A binder for this site on Immunity protein 50 from Streptomyces faces a mixed chemical surface. Exposed strands carry aromatic and aliphatic side chains among serines and threonines, while asparagines, glutamates and lysines lie close by. The problem is to cover the greasy parts without taking water away from polar groups that then find no new partner.

Target sequence: MQWITLLNNPEGINAIYLQDPPDLHGVRIHEVSLQVEGPTLKLRFDLPAHPDHPPRKWLAQKYNTVQVELSFSGLKSISLSGFGTDISTDVSLTGEDGVNVKATSAGFHLQANATTAFVSKLSAYANEL

Starting design, an 88-residue minibinder: SPIKLLEKVMELAKKIATDVGIEEALKLLEYIKKVPDSELTYDKVVYYMDFITFILKKYASKFTDEEKKLLNEIKQIKAKLIIDGNNN

Co-folded model of the target and the binder:
């Protein structure tokens, strides 16, 4: 709930989670990307809860896991260390001087401040649960 | 297509920015018009759409009902685009 209030474009998430979108606890990071344009930090991970209002296309494919890419643009600062192939972390967004993101776990540290945060992609796939 | 959706967003944004007098938005729209289609990747399209709406939202308290409707239309175009990269 709180993390989506800091997004410039929450409408996509609100369209597939009519109740409460999940908190970002113990999420698996699939990608961390830095781009000069913006400059922008991108963070891609799975949401830890199934959508309660999925698009028809996702129902037809029996997709049950939502993957989100967050973009943090107008990047003012970034600290990143310990990147690897198996990252599970809490992701925290706060609204001080724009948007701050922090994701820290054993062996992984990401902290950044940006002017704005937005969802740049929502996708889904079938997870074998 | 993402480029056609960006063109629609830019059309709607120009109507708002012209009526309200948002110079920052008009400058951004002119910049984007000069970007060749071959350089407009999905990531750039989404970034530009987000940047456009970020600027417009700063002035939303000054919008007429018509301009609020146009902003909502832009927001819906953005939401549809980001779900599976316009595969709705």
């Amino acid at each position: 709930m709180q993390w989506i209030t800091l997004l410039n474009n929450p409408e996509g998430i609100n369209a597939i989670y009519l109740q409460d979108p999940p908190d970002l606890h113990g999420v698996r990071i699939h990608e961390v990307s830095l781009q000069v344009e913006g400059p922008t930090l991108k963070l891609r991970f799975d949401l830890p809860a199934h959508p309660d209002h999925p698009p028809r296309k996702w129902l037809a494919q029996k997709y049950n896991t939502v993957q989100v890419e967050l973009s943090f643009s107008g990047l003012k600062s970034i600290s990143l260390s310990g990147f690897g192939t198996d990252i599970s972390t809490d992701v925290s967004l706060t609204g001080e001087d724009g948007v701050n993101v922090k994701a820290t776990s054993a062996g992984f540290h990401l902290q950044a401040n940006a002017t704005t945060a937005f969802v740049s992609k929502l996708s889904a796939y079938a997870n074998e649960l | 297509s993402p480029i056609k959706l960006l063109e629609k967003v830019m059309e709607l944004a120009k109507k708002i920015a012209t009526d309200v007098g948002i110079e920052e938005a008009l400058k951004l729209l002119e910049y984007i018009k000069k970007v060749p289609d071959s350089e407009l990747t999905y990531d750039k399209v989404v970034y530009y759409m987000d940047f456009i709406t970020f600027i417009l939202k700063k002035y939303a308290s000054k919008f007429t009902d018509e301009e609020k409707k146009l902003l909502n239309e832009i927001k819906q175009i953005k939401a549809k685009l980001i779900i599976d990269g316009n595969n709705n």

The starting design met the target with its third and fourth helices. In each round, a script mutated the best design so far, called the template, and the variant was compared with it. All structures and outcomes here were computed by a predictive model rather than measured, so real binding may differ.

## Round 1: Ile82Met and Gly85Trp

Together, Ile82Met and Gly85Trp were predicted to be severely deleterious. Binder Ile82, in helix 4, had rested against target Val119 and Ser120 and shared a backbone hydrogen bond with Leu122, while Gly85, in the following loop, grazed target Lys121. The variant could not be placed reliably on the target, leaving no new contacts to interpret. Losing a branched side chain or a flexible glycine might have been responsible, and neither mutation was kept.

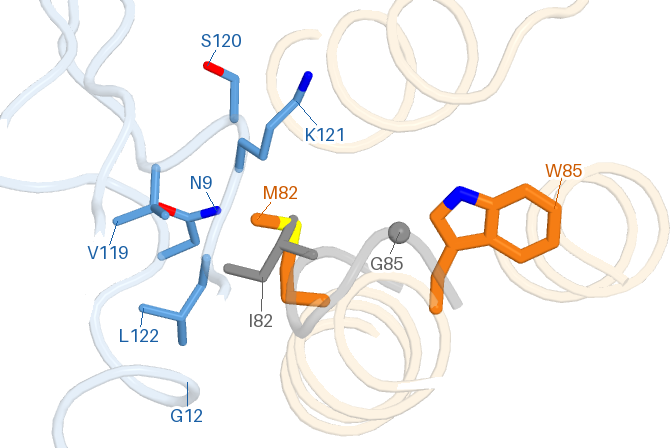
Ile82Met and Gly85Trp, with old side chains in gray, new ones in orange, and target residues including Val119, Ser120, Lys121 and Leu122 in blue. Each close-up shows one of several predicted models, with close polar atoms joined by dashes; the text goes by what most predictions agree on, which may be fewer bonds.

## Round 2: Ala79Lys and Asn87Tyr

The variant carrying Ala79Lys and Asn87Tyr was far inferior by the score and was dropped. In helix 4, Lys79 kept alanine's contact with target Glu11 and added Gly12. In the loop, Tyr87 lay against target Lys57, which asparagine had only brushed. However, binder Tyr47 lost target Ser73 and binder Ile83 lost target Trp58, suggesting that the added bulk disturbed the fit elsewhere.

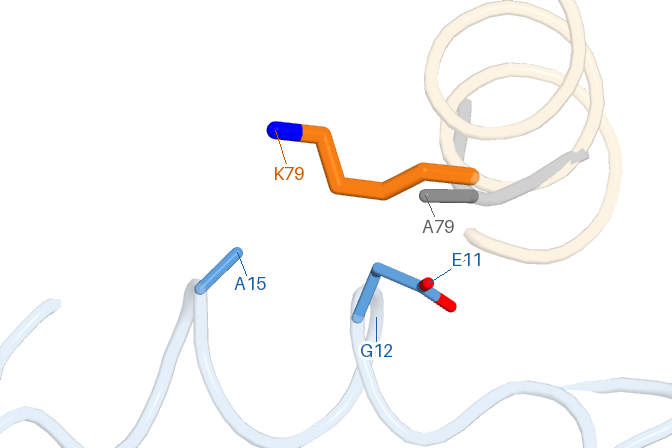
Ala79Lys beside target Glu11, Gly12 and Ala15.

## Round 3: Asp50Asn

Asp50Asn was predicted to be beneficial and entered the template. In helix 3, the aspartate had hydrogen-bonded to target Asn8 and leaned on Phe118. Asparagine did the same and added a hydrogen bond to target Asn9. An amide can donate as well as accept hydrogen bonds, and costs less to bury beside an aromatic ring than a carboxylate, which may explain the gain. Elsewhere, binder Ile83 picked up target Gly12, while binder Asp84 let go of target Trp58.

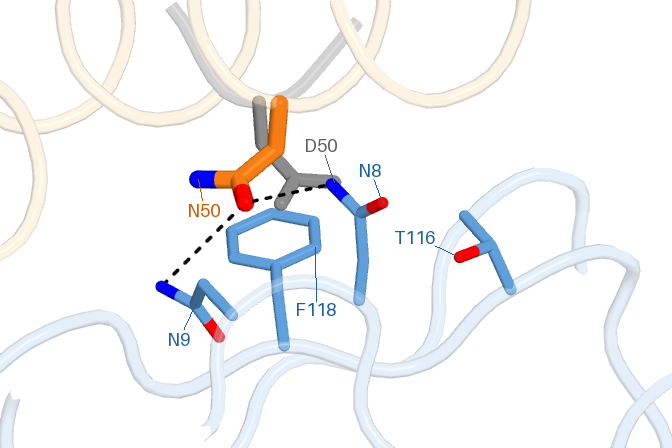
Asp50Asn among target Asn8, Asn9, Thr116 and Phe118.

## Round 4: Lys78Asn and Ile83Glu

Pairing Lys78Asn with Ile83Glu in helix 4 was predicted to be neutral, so the template stood. Asn78 hydrogen-bonded to target Asn9, which lysine had scarcely reached. Glu83 exchanged isoleucine's contacts with target Gly12, Trp58 and Leu122 for Pro55 and Lys57, and binder Asp84 formed a salt bridge to that lysine. The new polar interactions may have roughly paid for the lost nonpolar packing.

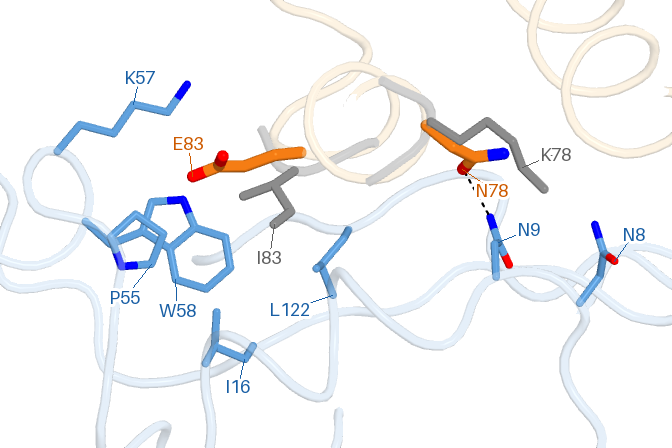
Lys78Asn and Ile83Glu with target Asn9, Pro55, Lys57, Trp58 and Leu122.

## Round 5: Lys75Phe and Gly85Glu

Lys75Phe with Gly85Glu was predicted to be very harmful, and both were discarded. Phe75, in helix 4, still lay against target Glu11 but offered no positive charge to complement it, and Glu85 found no lasting partner. Binder Asn50 and Lys57 both lost hydrogen bonds to target Asn8. A new one from binder Lys78 to that residue apparently did not compensate.

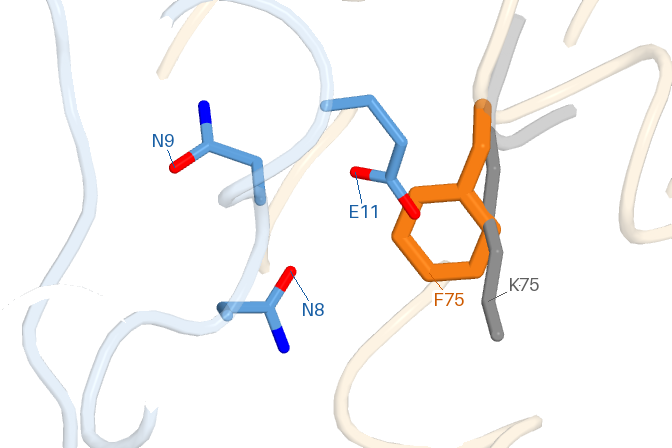
Lys75Phe near target Asn8, Asn9 and Glu11.

## Round 6: Asp43Glu and Phe51Met

Asp43Glu and Phe51Met, both in helix 3, gave a design that was superior by the score and became the template. Asp43 had formed a salt bridge with target Lys42 while sitting near the like charge of target Glu69. The longer glutamate kept the bridge, shed that close approach and hydrogen-bonded to target Gln35. Flexible Met51 settled against target Phe118, whereas phenylalanine had made no consistent contact.

Either mutation could account for the gain. It came despite binder Tyr42 losing its hydrogen bond to target Ser120, and binder Tyr47 leaving target Gly38 and Ser73.

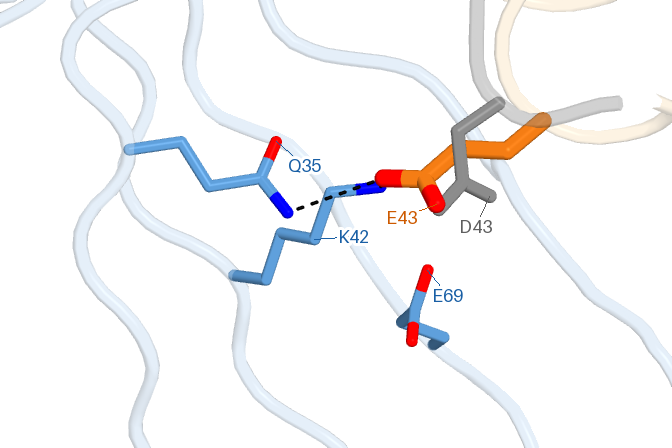
Asp43Glu with target Gln35, Lys42 and Glu69.

## Round 7: Gln76Glu

Gln76Glu was predicted to be harmless but offered no advantage and was not retained. The helix 4 glutamine had only skimmed target Glu11, and glutamate made no persistent contact, so this position probably contributed little to the interface.

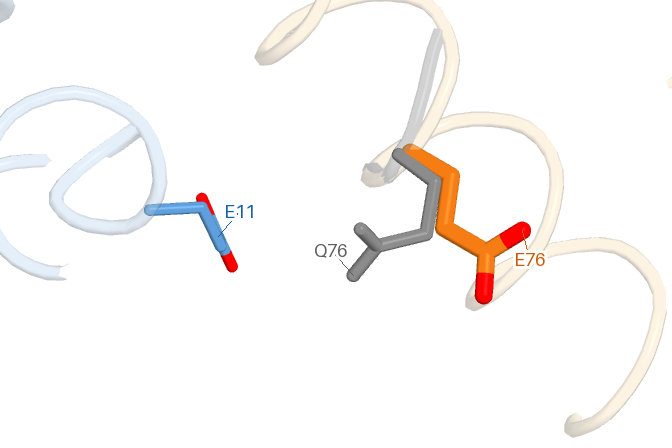
Gln76Glu and target Glu11.

## Round 8: Ile82Val and Asn86Pro

By the score, Ile82Val plus Asn86Pro was about level with the template, which stayed in place. Ile82 had spanned target Val119, Ser120 and Leu122, but the shorter valine reached only Leu122. In the binder's loop, Asn86 had touched target Ser123 and hydrogen-bonded to the backbone of Leu122, whereas proline rested on target Lys121. The two effects could have been small, or could have cancelled.

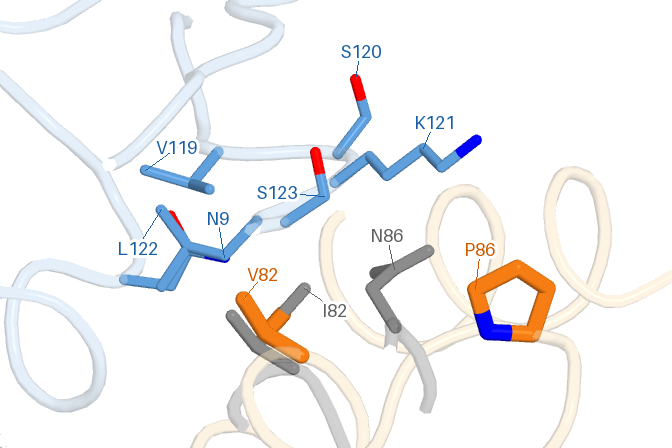
Ile82Val and Asn86Pro along target residues Val119 to Ser123.

## Round 9: Lys78Arg and Ile83Ala

Combining Lys78Arg and Ile83Ala was predicted to be strongly deleterious, and the pair was rejected. Arg78 made a salt bridge with target Glu11, a hydrogen bond to the backbone of Asn8 and contact with Asn9, much more than lysine had. But Ala83 gave up target Gly12 and Pro55, and binder Asn50, Lys75 and Ile82 each lost some packing. The new polar contacts seem to have been a poor trade, though either mutation could have caused the decline.

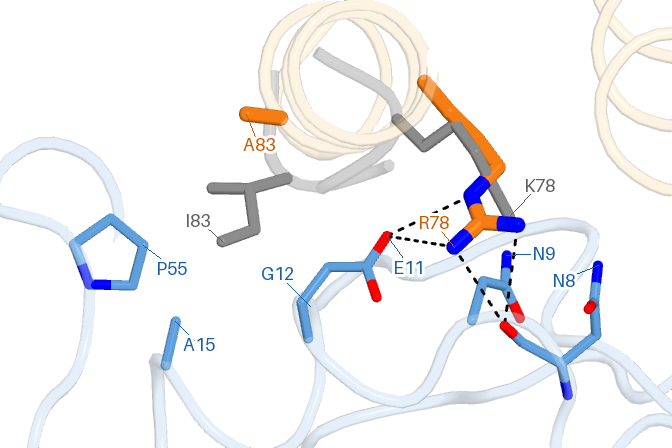
Lys78Arg and Ile83Ala with target Asn8, Asn9, Glu11, Gly12 and Pro55.

## Round 10: Thr53Ser and Ile82Val

With Thr53Ser and Ile82Val, the design was inferior by the score and went no further. Ser53, in helix 3, preserved threonine's hydrogen bond to target Asn8. Val82 held target Val119 and Leu122 but lost Ser120. Each mutation removed a carbon, perhaps loosening the fit, even though binder Tyr42 and Tyr47 recovered contacts with target Ser120 and Gly38, respectively.

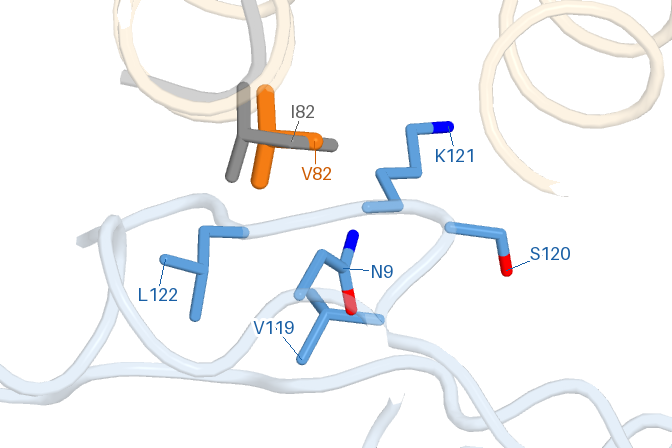
Ile82Val beside target Val119, Ser120 and Leu122.

## Round 11: Phe54Tyr and Asn87His

The prediction for Phe54Tyr with Asn87His was neutral, leaving the template unchanged. In helix 3, tyrosine covered target Thr115 and Thr116 as phenylalanine had, with no new hydrogen bond from its hydroxyl. Binder position 87 merely swapped glancing contacts with target Tyr63 and Ser123 for a similar brush with Lys57.

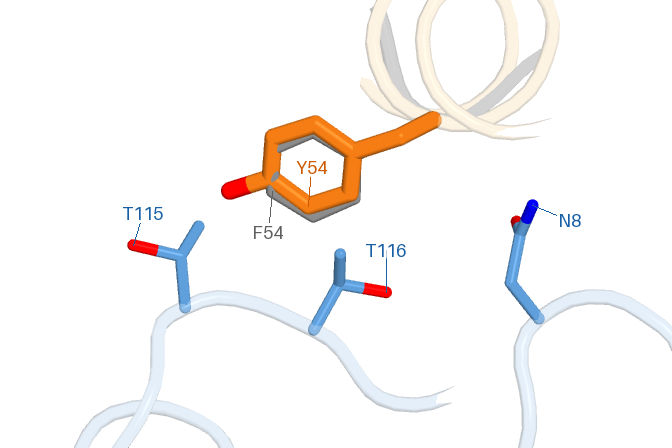
Phe54Tyr with target Asn8, Thr115 and Thr116.

## Round 12: Asn50Lys and Lys75Ser

Asn50Lys and Lys75Ser were predicted to be highly harmful together and were set aside. Binder Asn50 had engaged target Asn8, Asn9 and Phe118, and binder Lys75 had lain along target Glu11. No dependable arrangement of the complex emerged, so new contacts could not explain the result. A long, charged lysine plausibly fitted badly in the amide's place, but shortening residue 75 may also have mattered.

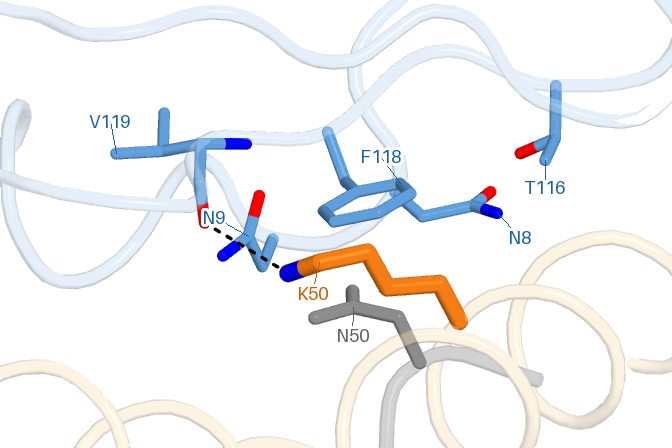
Asn50Lys with target Asn8, Asn9 and Phe118.

## Round 13: Ile82Val

On its own, Ile82Val was predicted to be deleterious, so isoleucine stayed. Valine touched target Val119 and made a backbone hydrogen bond with Leu122, but no longer packed against Ser120 or Leu122. Binder Asn50 also slipped off target Asn9. Isoleucine's extra carbon probably helped it cover this strand. Valine could therefore account for the decline in round 10, and Asn86Pro appears to have offset it in round 8.

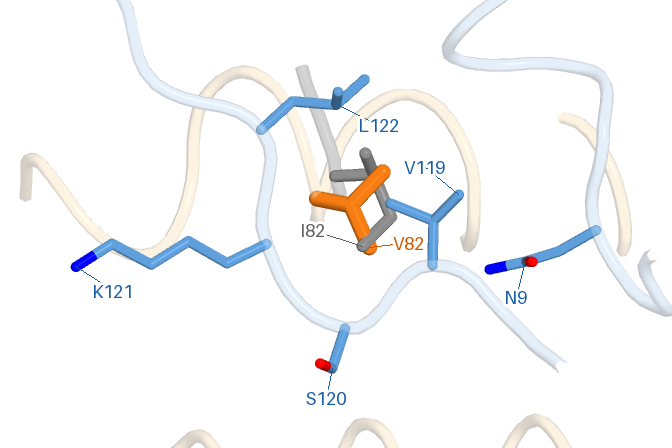
Ile82Val with target Asn9 and Val119 to Leu122.

## Round 14: Lys78Ile and Asn86Pro

Lys78Ile together with Asn86Pro was predicted to be helpful, and both joined the template. Like the lysine before it, Ile78 hardly met the target, just grazing Asn9. Pro86 again traded asparagine's contacts with target Leu122 and Ser123 for packing against Lys121. Its ring may suit the hydrocarbon stretch of that lysine while stiffening the binder's loop. Rounds 8 and 13 support a role for proline, although Ile78 may have contributed too.

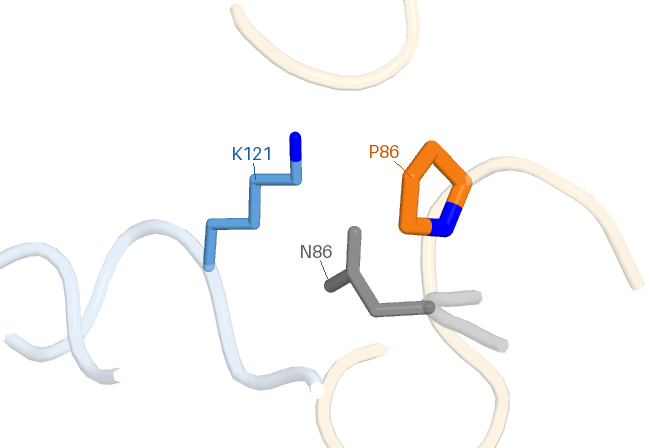
Asn86Pro beside target Lys121, with the old binder overlaid on the new pose.

## Round 15: Tyr47Lys and Ile83Trp

Introducing Tyr47Lys and Ile83Trp made the design markedly inferior by the score, and neither was adopted. In helix 3, Tyr47 had rested on target Glu37 and Phe118, and lysine formed a salt bridge with the former while still touching the latter. Trp83 hydrogen-bonded to the backbone of target Gly12 and reached Ala15, but left Pro55. Binder Met51 also lost target Phe118. Disrupted packing may again have outweighed new polar bonds.

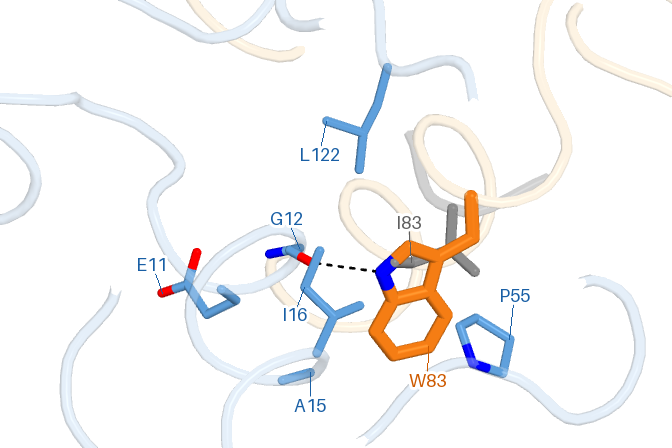
Ile83Trp among target Gly12, Ala15, Ile16 and Pro55.

## Round 16: Asp84Pro

Asp84Pro was predicted to be harmful and was not kept. At the end of helix 4, Asp84 had hydrogen-bonded through its backbone to target Lys57, whereas proline only brushed target Trp58 and Leu122. Binder Tyr42 and Ile82 gained hydrogen bonds to the target backbone, but Ile82 lost packing with target Leu122 and binder Glu43 lost its bond to target Gln35. Proline may have reshaped the helix end and shifted the whole binder.

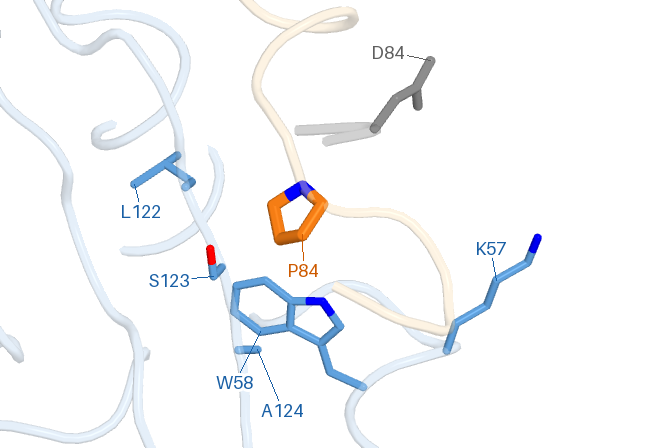
Asp84Pro near target Lys57, Trp58 and Leu122.

## What this target wants

The best design came from round 14 and carried Asp43Glu, Asp50Asn, Phe51Met, Lys78Ile and Asn86Pro. It was far superior to the start by the score, with a confidently predicted interface.

Final sequence: SPIKLLEKVMELAKKIATDVGIEEALKLLEYIKKVPDSELTYEKVVYYMNMITFILKKYASKFTDEEKKLLNEIKQIIAKLIIDGPNN

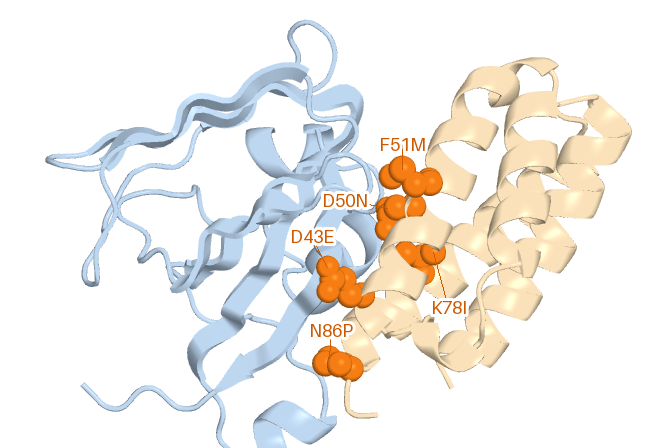
The whole final complex, with the target in pale blue, the binder in pale orange and side chains that differ from the start as orange spheres.

Along binder helix 3, the predictions favor a neutral amide at position 50, joining Thr53 and Lys57 in hydrogen bonding to target Asn8. They favor nonpolar cover for target Phe118, supplied by binder Val46, Tyr47 and Met51, and accept either phenylalanine or tyrosine at position 54 over target Thr115 and Thr116. Matched charges complete this face, with binder Glu43 meeting target Lys42 and binder Lys44 meeting target Glu37.

In helix 4 and the following loop, the predictions favor isoleucine at position 82 across the target strand and proline at 86 against target Lys121. The preferred design also keeps binder Lys75 and Ala79 beside target Glu11, and binder Ile83 against target Gly12 and Pro55, although glutamate at 83 was tolerated alongside Asn78.

The clearest choices to avoid are valine at 82 and proline at 84, each predicted to be harmful alone. Paired mutations cast less certain doubt on lysine at 50, replacing Lys75 or Gly85, and very small or very bulky side chains at 83. Overall, the predictions favor preserving the packing and the hydrogen bonds around target Asn8 over adding salt bridges at their expense.